# Tuning a nanobody against a cysteine dioxygenase family protein

The target is a cysteine dioxygenase family protein.

Target sequence: MTTDYAVDKAQSEPGFDFPGAAELIDTVADAVREKEPDRIADQVKKGLCRLISSAEFQLPRAFMEAAEDHYARRLVYRDPEGRFSIVAMTWGVGQGTPLHDHCGLWCVEGVCHGRIRIEQYQHRESRDGLERFRLEEIISSETGGAGCLIPPHEHHRILNDREDDVAVTLHIYGGDMESCNIFLPESGDWYRKESRSLQFDA

Starting nanobody, numbered sequentially along the chain: EVQLQASGGGLVQAGGSLRLSCAASRSLFSEKEMGWYRQAPGKQRELVASITREDEENYPDSVKGRFAISRDNAENTVYLQMNSLKPEDTAVYYCNTMNDRLNMFWGQGTQVTVSS

The predicted pose of the binder on its target:
């Protein structure tokens, strides 16, 4: 099988496989042929919602396992051409994010299990390394719910909205999501901006 | 359990005092910025006190001089002493941490109600 074996350094890193993953990957790969991020995100969202509501959809057991002191990020797929990536996140009880951005990448997020509270913020102004945000919307999203974040409207917090169970989400990014900016409360509605590298869990 | 749990809330008359406590697992406690936040219905969750690993304390103007954060490293516990309470302080109070993995842990909140 030498012609059947292709060693390509541009291929994606190993990721988690599950029923429906290949179809999702194909859907996203087709969607990114569009030029406009709004059109891409809309197609991706429809495909993600279809996957999550499918009777055959089943996440790996590992995605139901929360880490003790951080929400887990597990790579599902990394496009060899760098056009998109798919990440699963597991939110234990009490786990969530600070306010953060996606460093200019569009993002589509879907709830695969449980319930997530999403807090959408609008950036208002910058001054001397501080950033001012206003909370615009609080969304409670249950299994099957999905949404899009498209720059410059990319600032949010996510937290597990259940006190008795994990939550699991799938996130599709318009590139490799290896870093973000987080915004830590300083005073009132002012935040200090800090860059962070993001890591994957096994 | 690896969670933050806030307690000590209750009903108090204006001008009174309460002391909140937040028990944390060791993994969440010793190397983290710890904080107290509050959220009234329909309002943005806001910081009311924070303390860094170096014991630097921060407070918004609305509570400065009235609230004091402290921690007990031996007991893995963070406290919020609230004095001179006002009806505006009525909210659910939450404790949290921040670690290198972009994680904020929210324990169950504790209700504080200040009657006039």
């Amino acid at each position: 099988m030498t012609t059947d074996y292709a060693v390509d350094k541009a291929q994606s890193e190993p990721g988690f496989d599950f029923p429906g993953a290949a179809e999702l990957i194909d859907t996203v790969a087709d969607a990114v042929r569009e030029k406009e991020p709004d059109r891409i995100a809309d197609q991706v969202k429809k495909g993600l919602c279809r996957l999550i509501s499918s009777a055959e959809f089943q996440l790996p057991r590992a995605f139901m396992e929360a880490a003790e002191d951080h929400y887990a990020r597990r790579l599902v797929y990394r496009d060899p051409e760098g056009r998109f990536s798919i990440v699963a996140m597991t939110w234990g009880v009490g786990q969530g994010t600070p306010l953060h951005d996606h460093c200019g990448l569009w993002c589509v997020e879907g709830v695969c299990h449980g319930r997530i509270r999403i807090e959408q913020y609008q950036h208002r102004e910058s001054r001397d390394g501080l950033e001012r945000f206003r909370l615009e919307e609080i969304i409670s999203s249950e299994t099957g719910g999905a949404g899009c974040l498209i720059p410059p409207h990319e600032h949010h917090r996510i937290l597990n909205d259940r006190e008795d169970d994990v939550a699991v989400t799938l996130h599709i990014y318009g590139g490799d999501m290896e870093s973000c900016n987080i915004f830590l409360p300083e005073s009132g509605d002012w935040y200090r901006k800090e860059s962070r590298s993001l890591q994957f869990d096994a | 359990e690896v969670q933050l749990q806030a307690s000590g809330g209750g009903l108090v008359q204006a001008g009174g005092s309460l002391r909140l406590s937040c028990a944390a697992s060791r993994s969440l406690f010793s190397e983290k910025e710890m904080g107290w936040y509050r959220q009234a219905p329909g309002k943005q969750r806001e910081l009311v006190a924070s303390i860094t690993r170096e014991d630097e304390e921060n407070y918004p103007d609305s509570v400065k001089g009235r609230f004091a954060i402290s921690r007990d490293n031996a007991e893995n516990t963070v406290y919020l002493q609230m004095n001179s309470l006002k009806p505006e302080d009525t909210a659910v109070y939450y404790c949290n941490t921040m670690n290198d993995r972009l994680n904020m842990f929210w324990g169950q909140g504790t209700q504080v109600t200040v009657s006039s």

All structures and binding effects here are computed estimates, untested by experiment.

## N58S

Is N58S an upgrade over the starting binder?

Prediction: No, it's a downgrade.

Asn58, in the binder's CDR2, has no consistent target contact, yet the serine mutant cannot be placed reliably on the target. The contacts don't explain why. The starting design remains the incumbent.

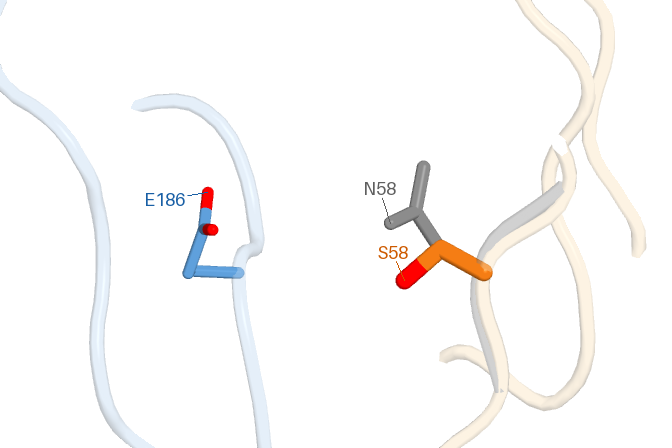
N58S, overlaid on the earlier design's pose near Glu186, with the old side chain gray, the new one orange and the target blue. Each close-up shows one of several predicted models, with close polar atoms joined by dashes; only those that persist from model to model count as bonds in the text.

## M98I, N103T and F105W

Does the M98I, N103T, F105W mutant hold the target more tightly?

Prediction: Seemingly yes.

All three substitutions lie in CDR3. Ile98 keeps the target's Pro98 but gives up Leu184. Thr103 still rests against the target's His70, trades a hydrogen bond to the Asp69 backbone for one to the Tyr71 backbone, and adds contact with Tyr71 and Gln95. The broad Trp105 ring covers the target's Asp69 and Gly94 as well as Gln95, which phenylalanine already reached. The binder's Leu28 loses Asp69.

Fuller coverage of these target loops may explain the gain, though no single substitution can claim it. All three carry forward.

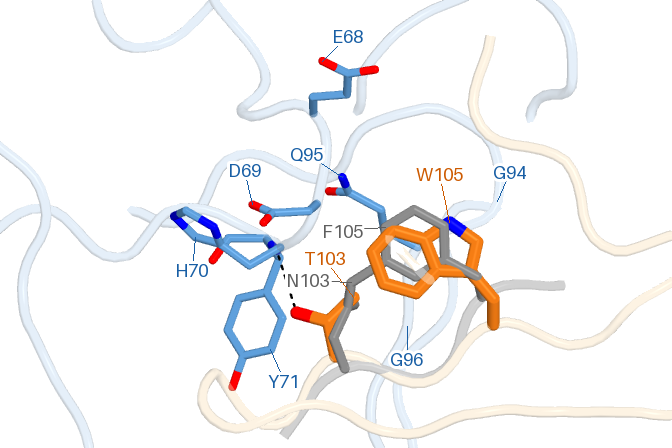
N103T and F105W beside the target's Asp69, His70, Tyr71, Gly94 and Gln95.

## M104E

Up, down or flat: how does M104E affect binding?

Prediction: Up.

Like methionine, Glu104 in CDR3 makes a backbone-to-backbone hydrogen bond with the target's Gly96 and lies against Pro98. It adds contact with Thr97 and a salt bridge to Arg157. Glutamate seems to suit this spot because its carbon stem preserves the packing while its tip meets a positive charge. This is the new incumbent.

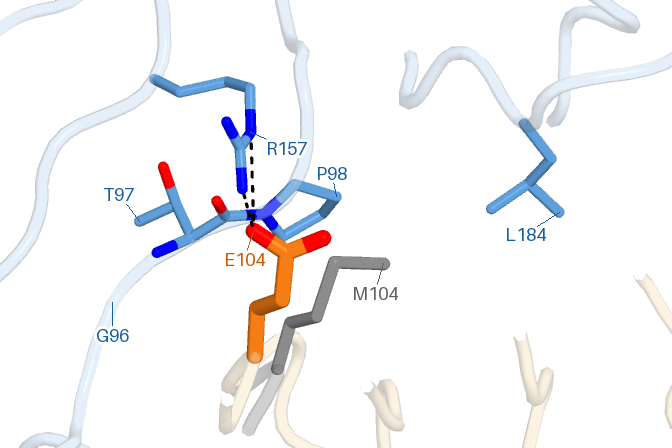
M104E with the target's Gly96, Thr97, Pro98 and Arg157.

## N99T

Does N99T strengthen the binder's hold?

Prediction: No, binding stays roughly where it was.

Either residue at this CDR3 position hydrogen-bonds to the backbone of the target's Asp69. Elsewhere, the binder's Arg101 gains a bond to the Gln199 backbone and its Trp106 engages Gly94 and Leu159, while its Arg26 loses a salt bridge to Glu68. These shifts may cancel. Asn99 stays.

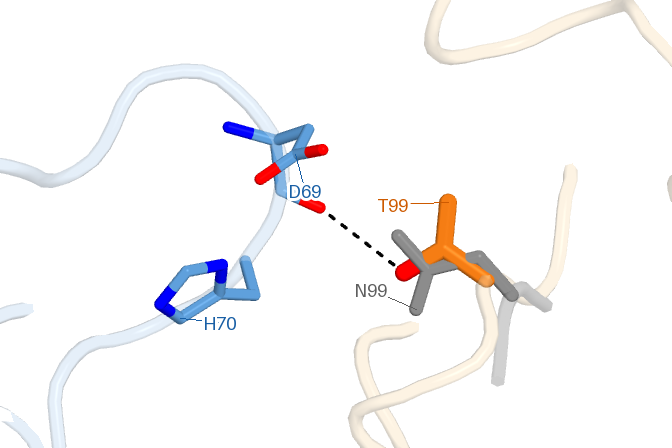
N99T beside the target's Asp69 and His70.

## R26K, L102I and T103P

How would you characterise binding after R26K, L102I and T103P?

Prediction: Severely impaired.

The mutant has no dependable bound arrangement. In the incumbent, Arg26 in CDR1 pairs with the target's Glu68, Leu102 touches Ile182 and Arg196, and Thr103 bonds to the Tyr71 backbone. Proline has neither a hydroxyl nor a backbone NH to donate, making it a plausible suspect, but the substitutions aren't separated. None is kept.

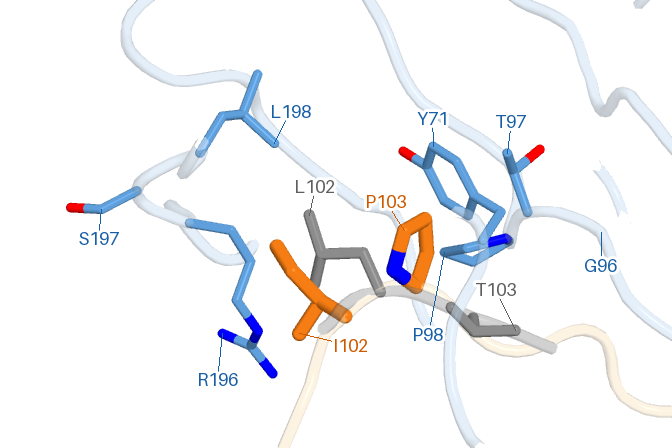
L102I and T103P near the target's Tyr71, Pro98, Arg196 and Leu198.

## N58L, N99L and T103I

Is the combination of N58L, N99L and T103I an upgrade over the incumbent?

Prediction: No, it's a major downgrade.

Again the model cannot settle on a placement. The binder's Asn58 now touches the target's Glu186, while Asn99 and Thr103 bond to the Asp69 and Tyr71 backbones. Putting hydrocarbon side chains at three polar contacts may be too much, though the blame can't be divided. The incumbent stands.

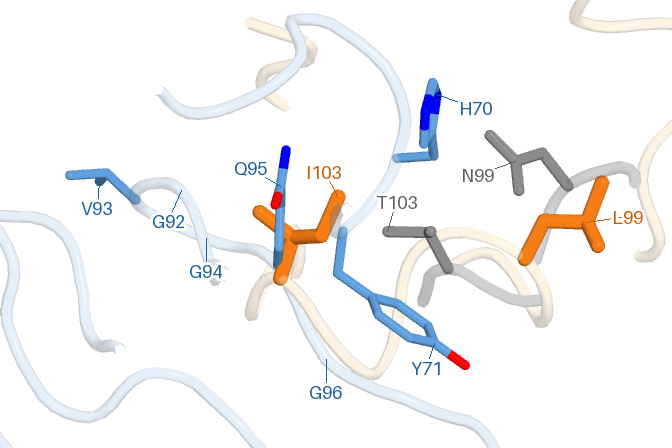
T103I and N99L, overlaid on the earlier design's pose near the target's His70, Tyr71 and Gln95.

## E33W

Does the E33W mutant grip the target more tightly?

Prediction: Seemingly yes.

Glu33, in CDR1, touches the target's Leu184 and forms a salt bridge with Arg192, but also sits near the negative Glu194. Tryptophan sheds both charge interactions and spreads across Leu184 and Pro185, and the binder's Ile98 reaches Leu184 too. Covering this nonpolar patch is apparently worth more than a salt bridge with a repulsion next door. Trp33 joins the incumbent.

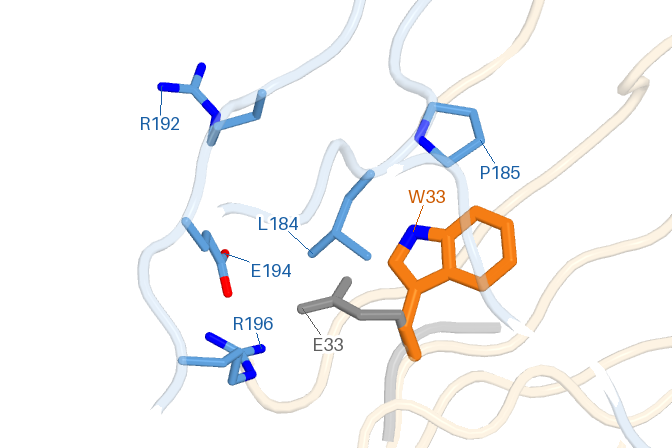
E33W with the target's Leu184, Pro185, Arg192 and Glu194.

## N58D

Does N58D send binding up, down or leave it flat?

Prediction: Down.

Aspartate matches asparagine's shape and still touches the target's Glu186, but it sets one negative charge beside another. Repulsion is the likely cost, and Asn58 stays.

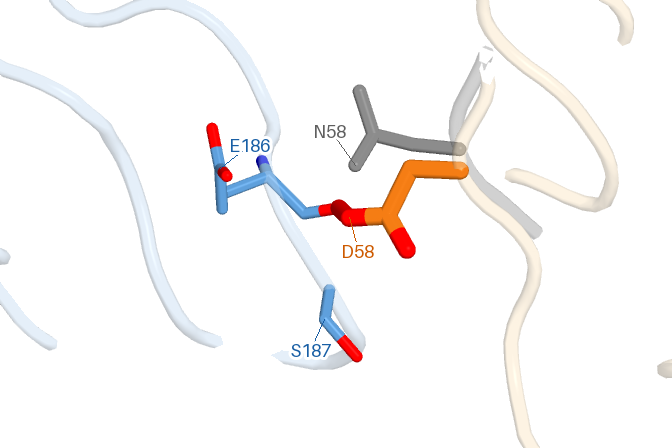
N58D beside the target's Glu186 and Ser187.

## N96E

Does N96E strengthen binding?

Prediction: No, binding gets weaker.

Asn96, at the base of CDR3, only grazes the target's Arg157. Glutamate does the same, forming no salt bridge, and the binder's Ile98 loses Leu184. The mutant may be paying for a poorly paired charge, possibly near its own Glu104. It is dropped.

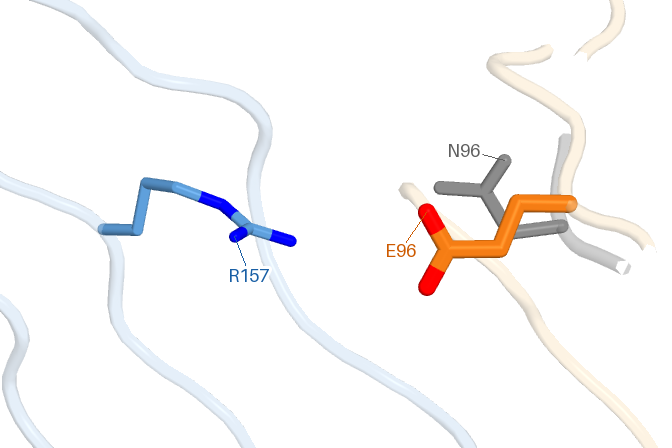
N96E near the target's Arg157.

## N58S, again

Is N58S an upgrade on the present incumbent, and how would you characterise its binding?

Prediction: Essentially unchanged binding.

Serine replaces asparagine's contact with the target's Glu186 with a hydrogen bond to that residue's backbone, and the binder's Trp105 gains one to the Asp69 backbone. Extra bonds need not add up to a gain. The earlier penalty doesn't recur, perhaps because the rest of the interface is now more secure. Asn58 remains.

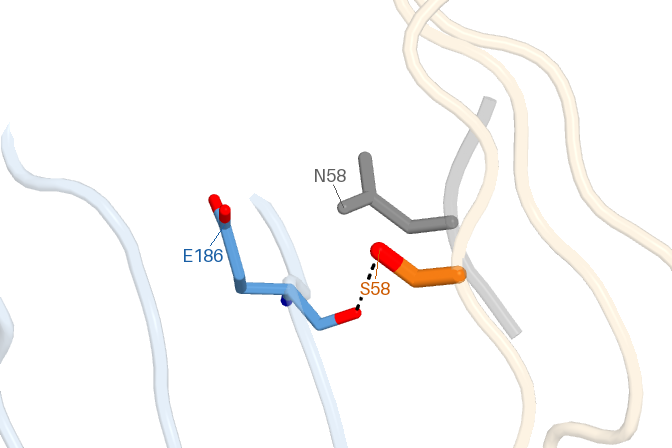
N58S beside the target's Glu186.

## L102P

Is L102P an upgrade over the incumbent?

Prediction: Yes, it's an upgrade.

Leu102, in CDR3, rests against the target's Ile182, Arg196 and Leu198. Proline keeps the first two and exchanges Leu198 for Pro98. The binder's Trp33 gains a hydrogen bond to the Pro185 backbone and its framework Tyr37 gains one to Arg157, although its Glu56 comes near the like-charged Glu186. Proline's ring restricts the backbone and may hold CDR3 in a shape that seats the whole binder better. It carries forward.

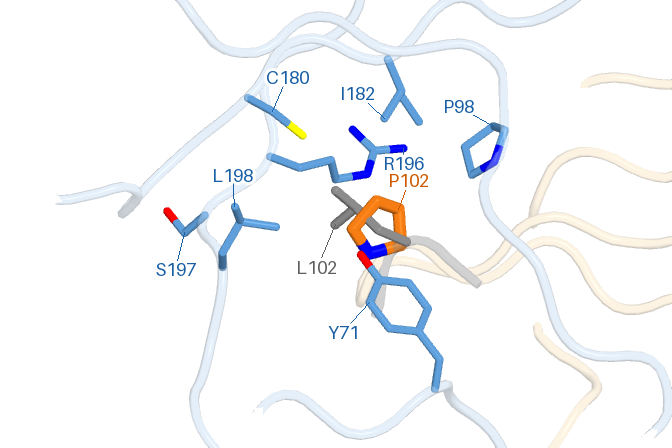
L102P among the target's Pro98, Ile182, Arg196 and Leu198.

## N99S

Does the N99S mutant hold on more tightly?

Prediction: Seemingly not; its grip stays similar.

The shorter serine loses the hydrogen bond to the target's Asp69 backbone and just brushes Arg196. The binder's Glu56 also leaves its unfavorable spot near Glu186. Either that compensates or the bond contributes little. Asn99 is retained.

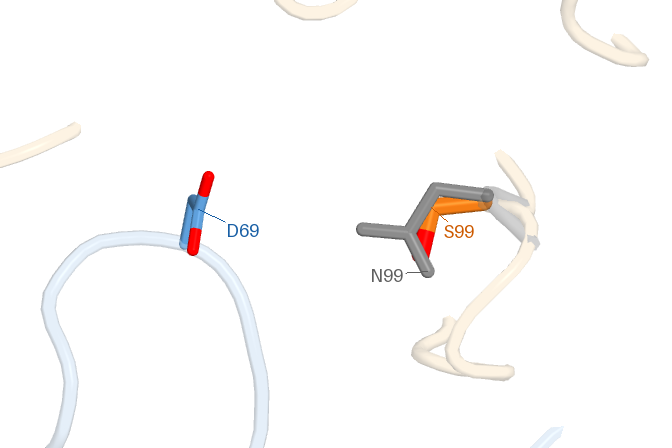
N99S near the target's Asp69.

## I98F

Up, down or flat: what does I98F do to binding?

Prediction: Down.

The binder's Ile98 lies against the target's Pro98 and Leu184. Phenylalanine swaps Pro98 for Ile182, and the binder's Trp33 loses both its Leu184 contact and its bond to the Pro185 backbone. The larger ring seems to crowd Trp33 off their shared patch. Ile98 stays.

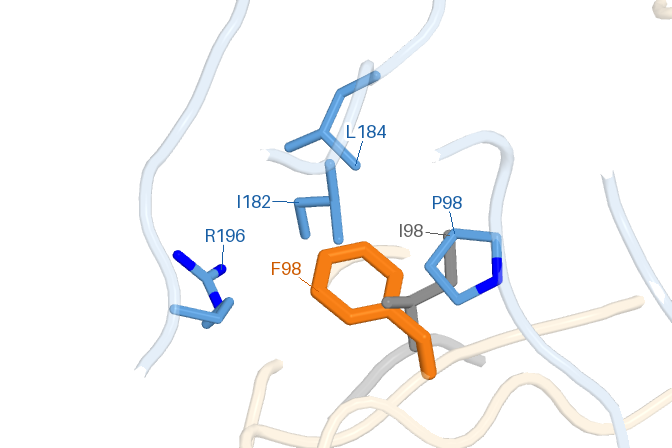
I98F with the target's Pro98, Ile182 and Leu184.

## N58S, once more

Does N58S strengthen the hold of the current incumbent?

Prediction: No, binding stays about level.

Here serine only skims the target's Glu186, and the binder's Glu56 is no longer close to that charge. Asparagine's contact appears dispensable in this setting, but the incumbent is unchanged.

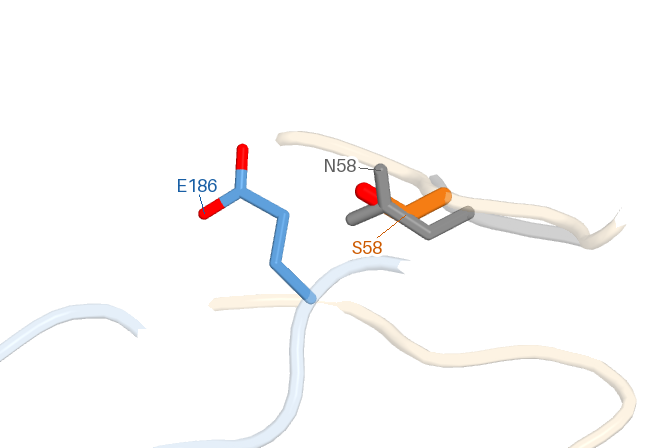
N58S near the target's Glu186.

## E31F, R53S and D55G

What is the binding outcome of E31F, R53S and D55G?

Prediction: Much the same binding.

Position 31 in CDR1 and positions 53 and 55 in CDR2 make no lasting target contact before or after, which may explain the tolerance. Elsewhere, the binder's Lys32 approaches the positive Arg196, its Arg101 loses Gln199 and Asp201, and its Trp105 loses Glu68, all with little net effect. None of the three is kept.

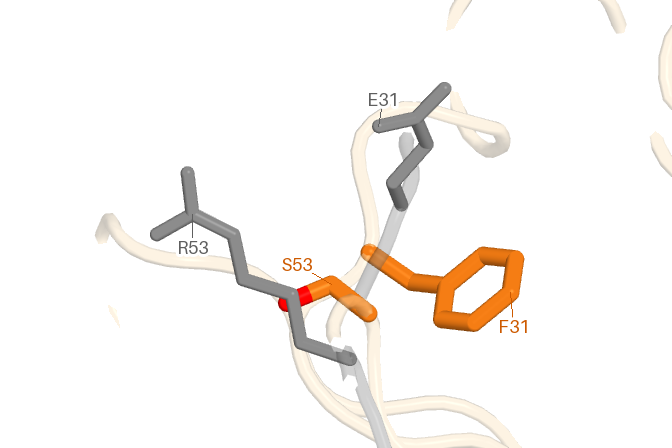
R53S and E31F, with no target residue close enough to draw.

## I98M

Is I98M an upgrade over the incumbent?

Prediction: No, it's a downgrade.

Restoring the original methionine preserves contact with the target's Pro98 and Leu184. The binder's Gln44 even gains Leu135, and its Trp105 gains Gly94. But as with phenylalanine, Trp33 loses its bond to the Pro185 backbone. Compact, branched isoleucine seems the better neighbor for that tryptophan, and it stays.

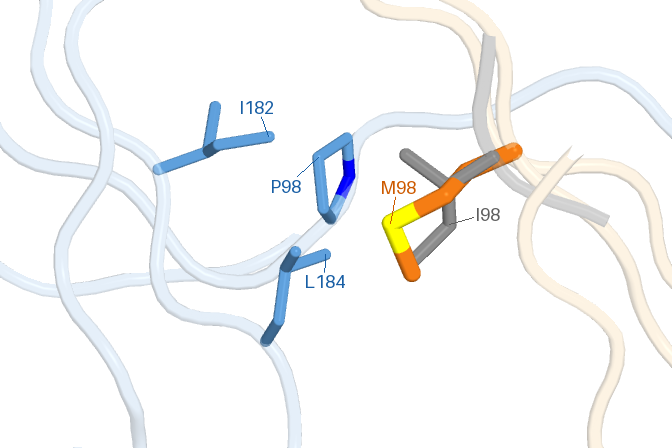
I98M with the target's Pro98, Ile182 and Leu184.

## I98M, P102L and W105E

Does the I98M, P102L, W105E mutant cling more tightly?

Prediction: Seemingly not; its grip loosens.

Met98 makes only glancing contact with the target's Ile182 and Leu184, and Leu102 trades Pro98 back for Leu198. Where Trp105 covers the target's Glu68, Asp69 and Gln95, glutamate reaches only Asp69. The binder's Trp33 and Tyr37 lose their hydrogen bonds, though its Glu56 moves clear of Glu186. Positions 98 and 102 both revert to residues that fared worse individually, so the share due to W105E is unknown. The incumbent holds.

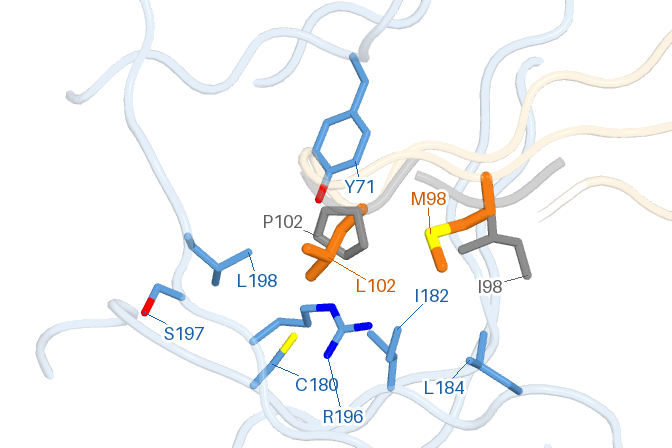
P102L and I98M near the target's Ile182, Leu184, Arg196 and Leu198.

## R101N

Up, down or flat: how does R101N affect binding?

Prediction: Flat.

Arg101, in CDR3, hydrogen-bonds to the target's His70, lies against His70 and Gln199, and forms a salt bridge with Asp201. Asparagine keeps only the packing against His70, while the binder's Glu56 again moves away from Glu186. Arginine's extra contacts may be worth little, as is common for solvent-exposed charges. Arg101 is retained.

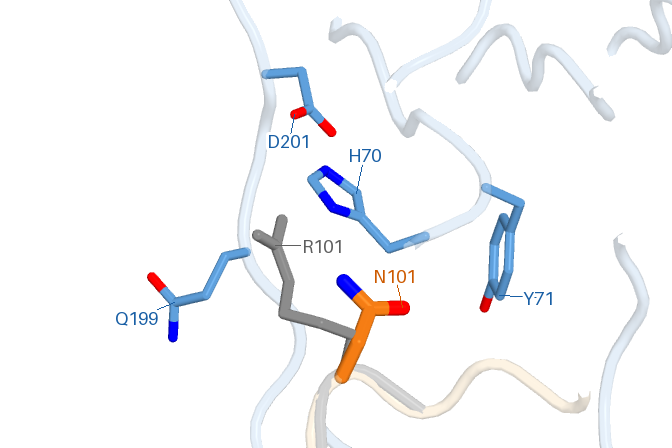
R101N with the target's His70, Gln199 and Asp201.

## The resulting design

The best design carries E33W, M98I, L102P, N103T, M104E and F105W. It is predicted to bind far better than the starting nanobody, with a confidently modelled interface.

Final sequence: EVQLQASGGGLVQAGGSLRLSCAASRSLFSEKWMGWYRQAPGKQRELVASITREDEENYPDSVKGRFAISRDNAENTVYLQMNSLKPEDTAVYYCNTINDRPTEWWGQGTQVTVSS

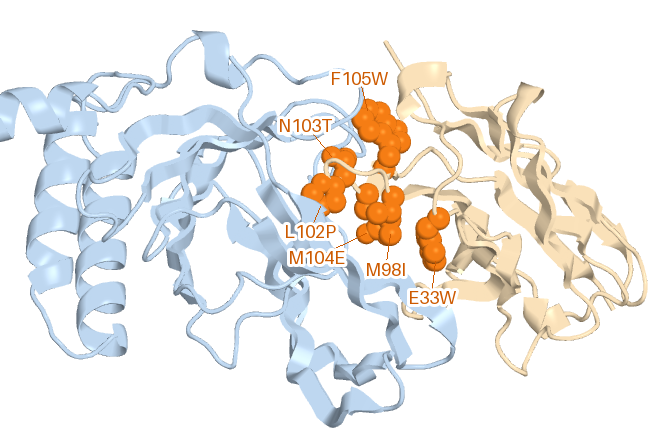
The final complex, with the target pale blue, the binder pale orange and the side chains that differ from the start as orange spheres.

## What this target wants

The predictions favor an interface carried by CDR3 with help from CDR1. On the target's nonpolar surface around Pro98, Ile182, Leu184 and Pro185, they favor a large aromatic at binder position 33, a compact branched side chain at 98 and a rigid proline at 102. Glutamate at 104 keeps the backbone pairing with the target's Gly96 while answering Arg157. Small, polar Thr103 and broad Trp105 cover the target's loops around Glu68 to Tyr71 and Gln95, though their individual contributions are untested.

The predictions argue against phenylalanine or methionine at binder position 98, an acid at 58 beside the target's Glu186, and glutamate at 96. Both combinations that put a nonpolar residue at 103 fare very poorly, so that position deserves caution. There is more latitude for small polar residues at 99, asparagine at 101, and changes at 31, 53 and 55, which stay clear of the target.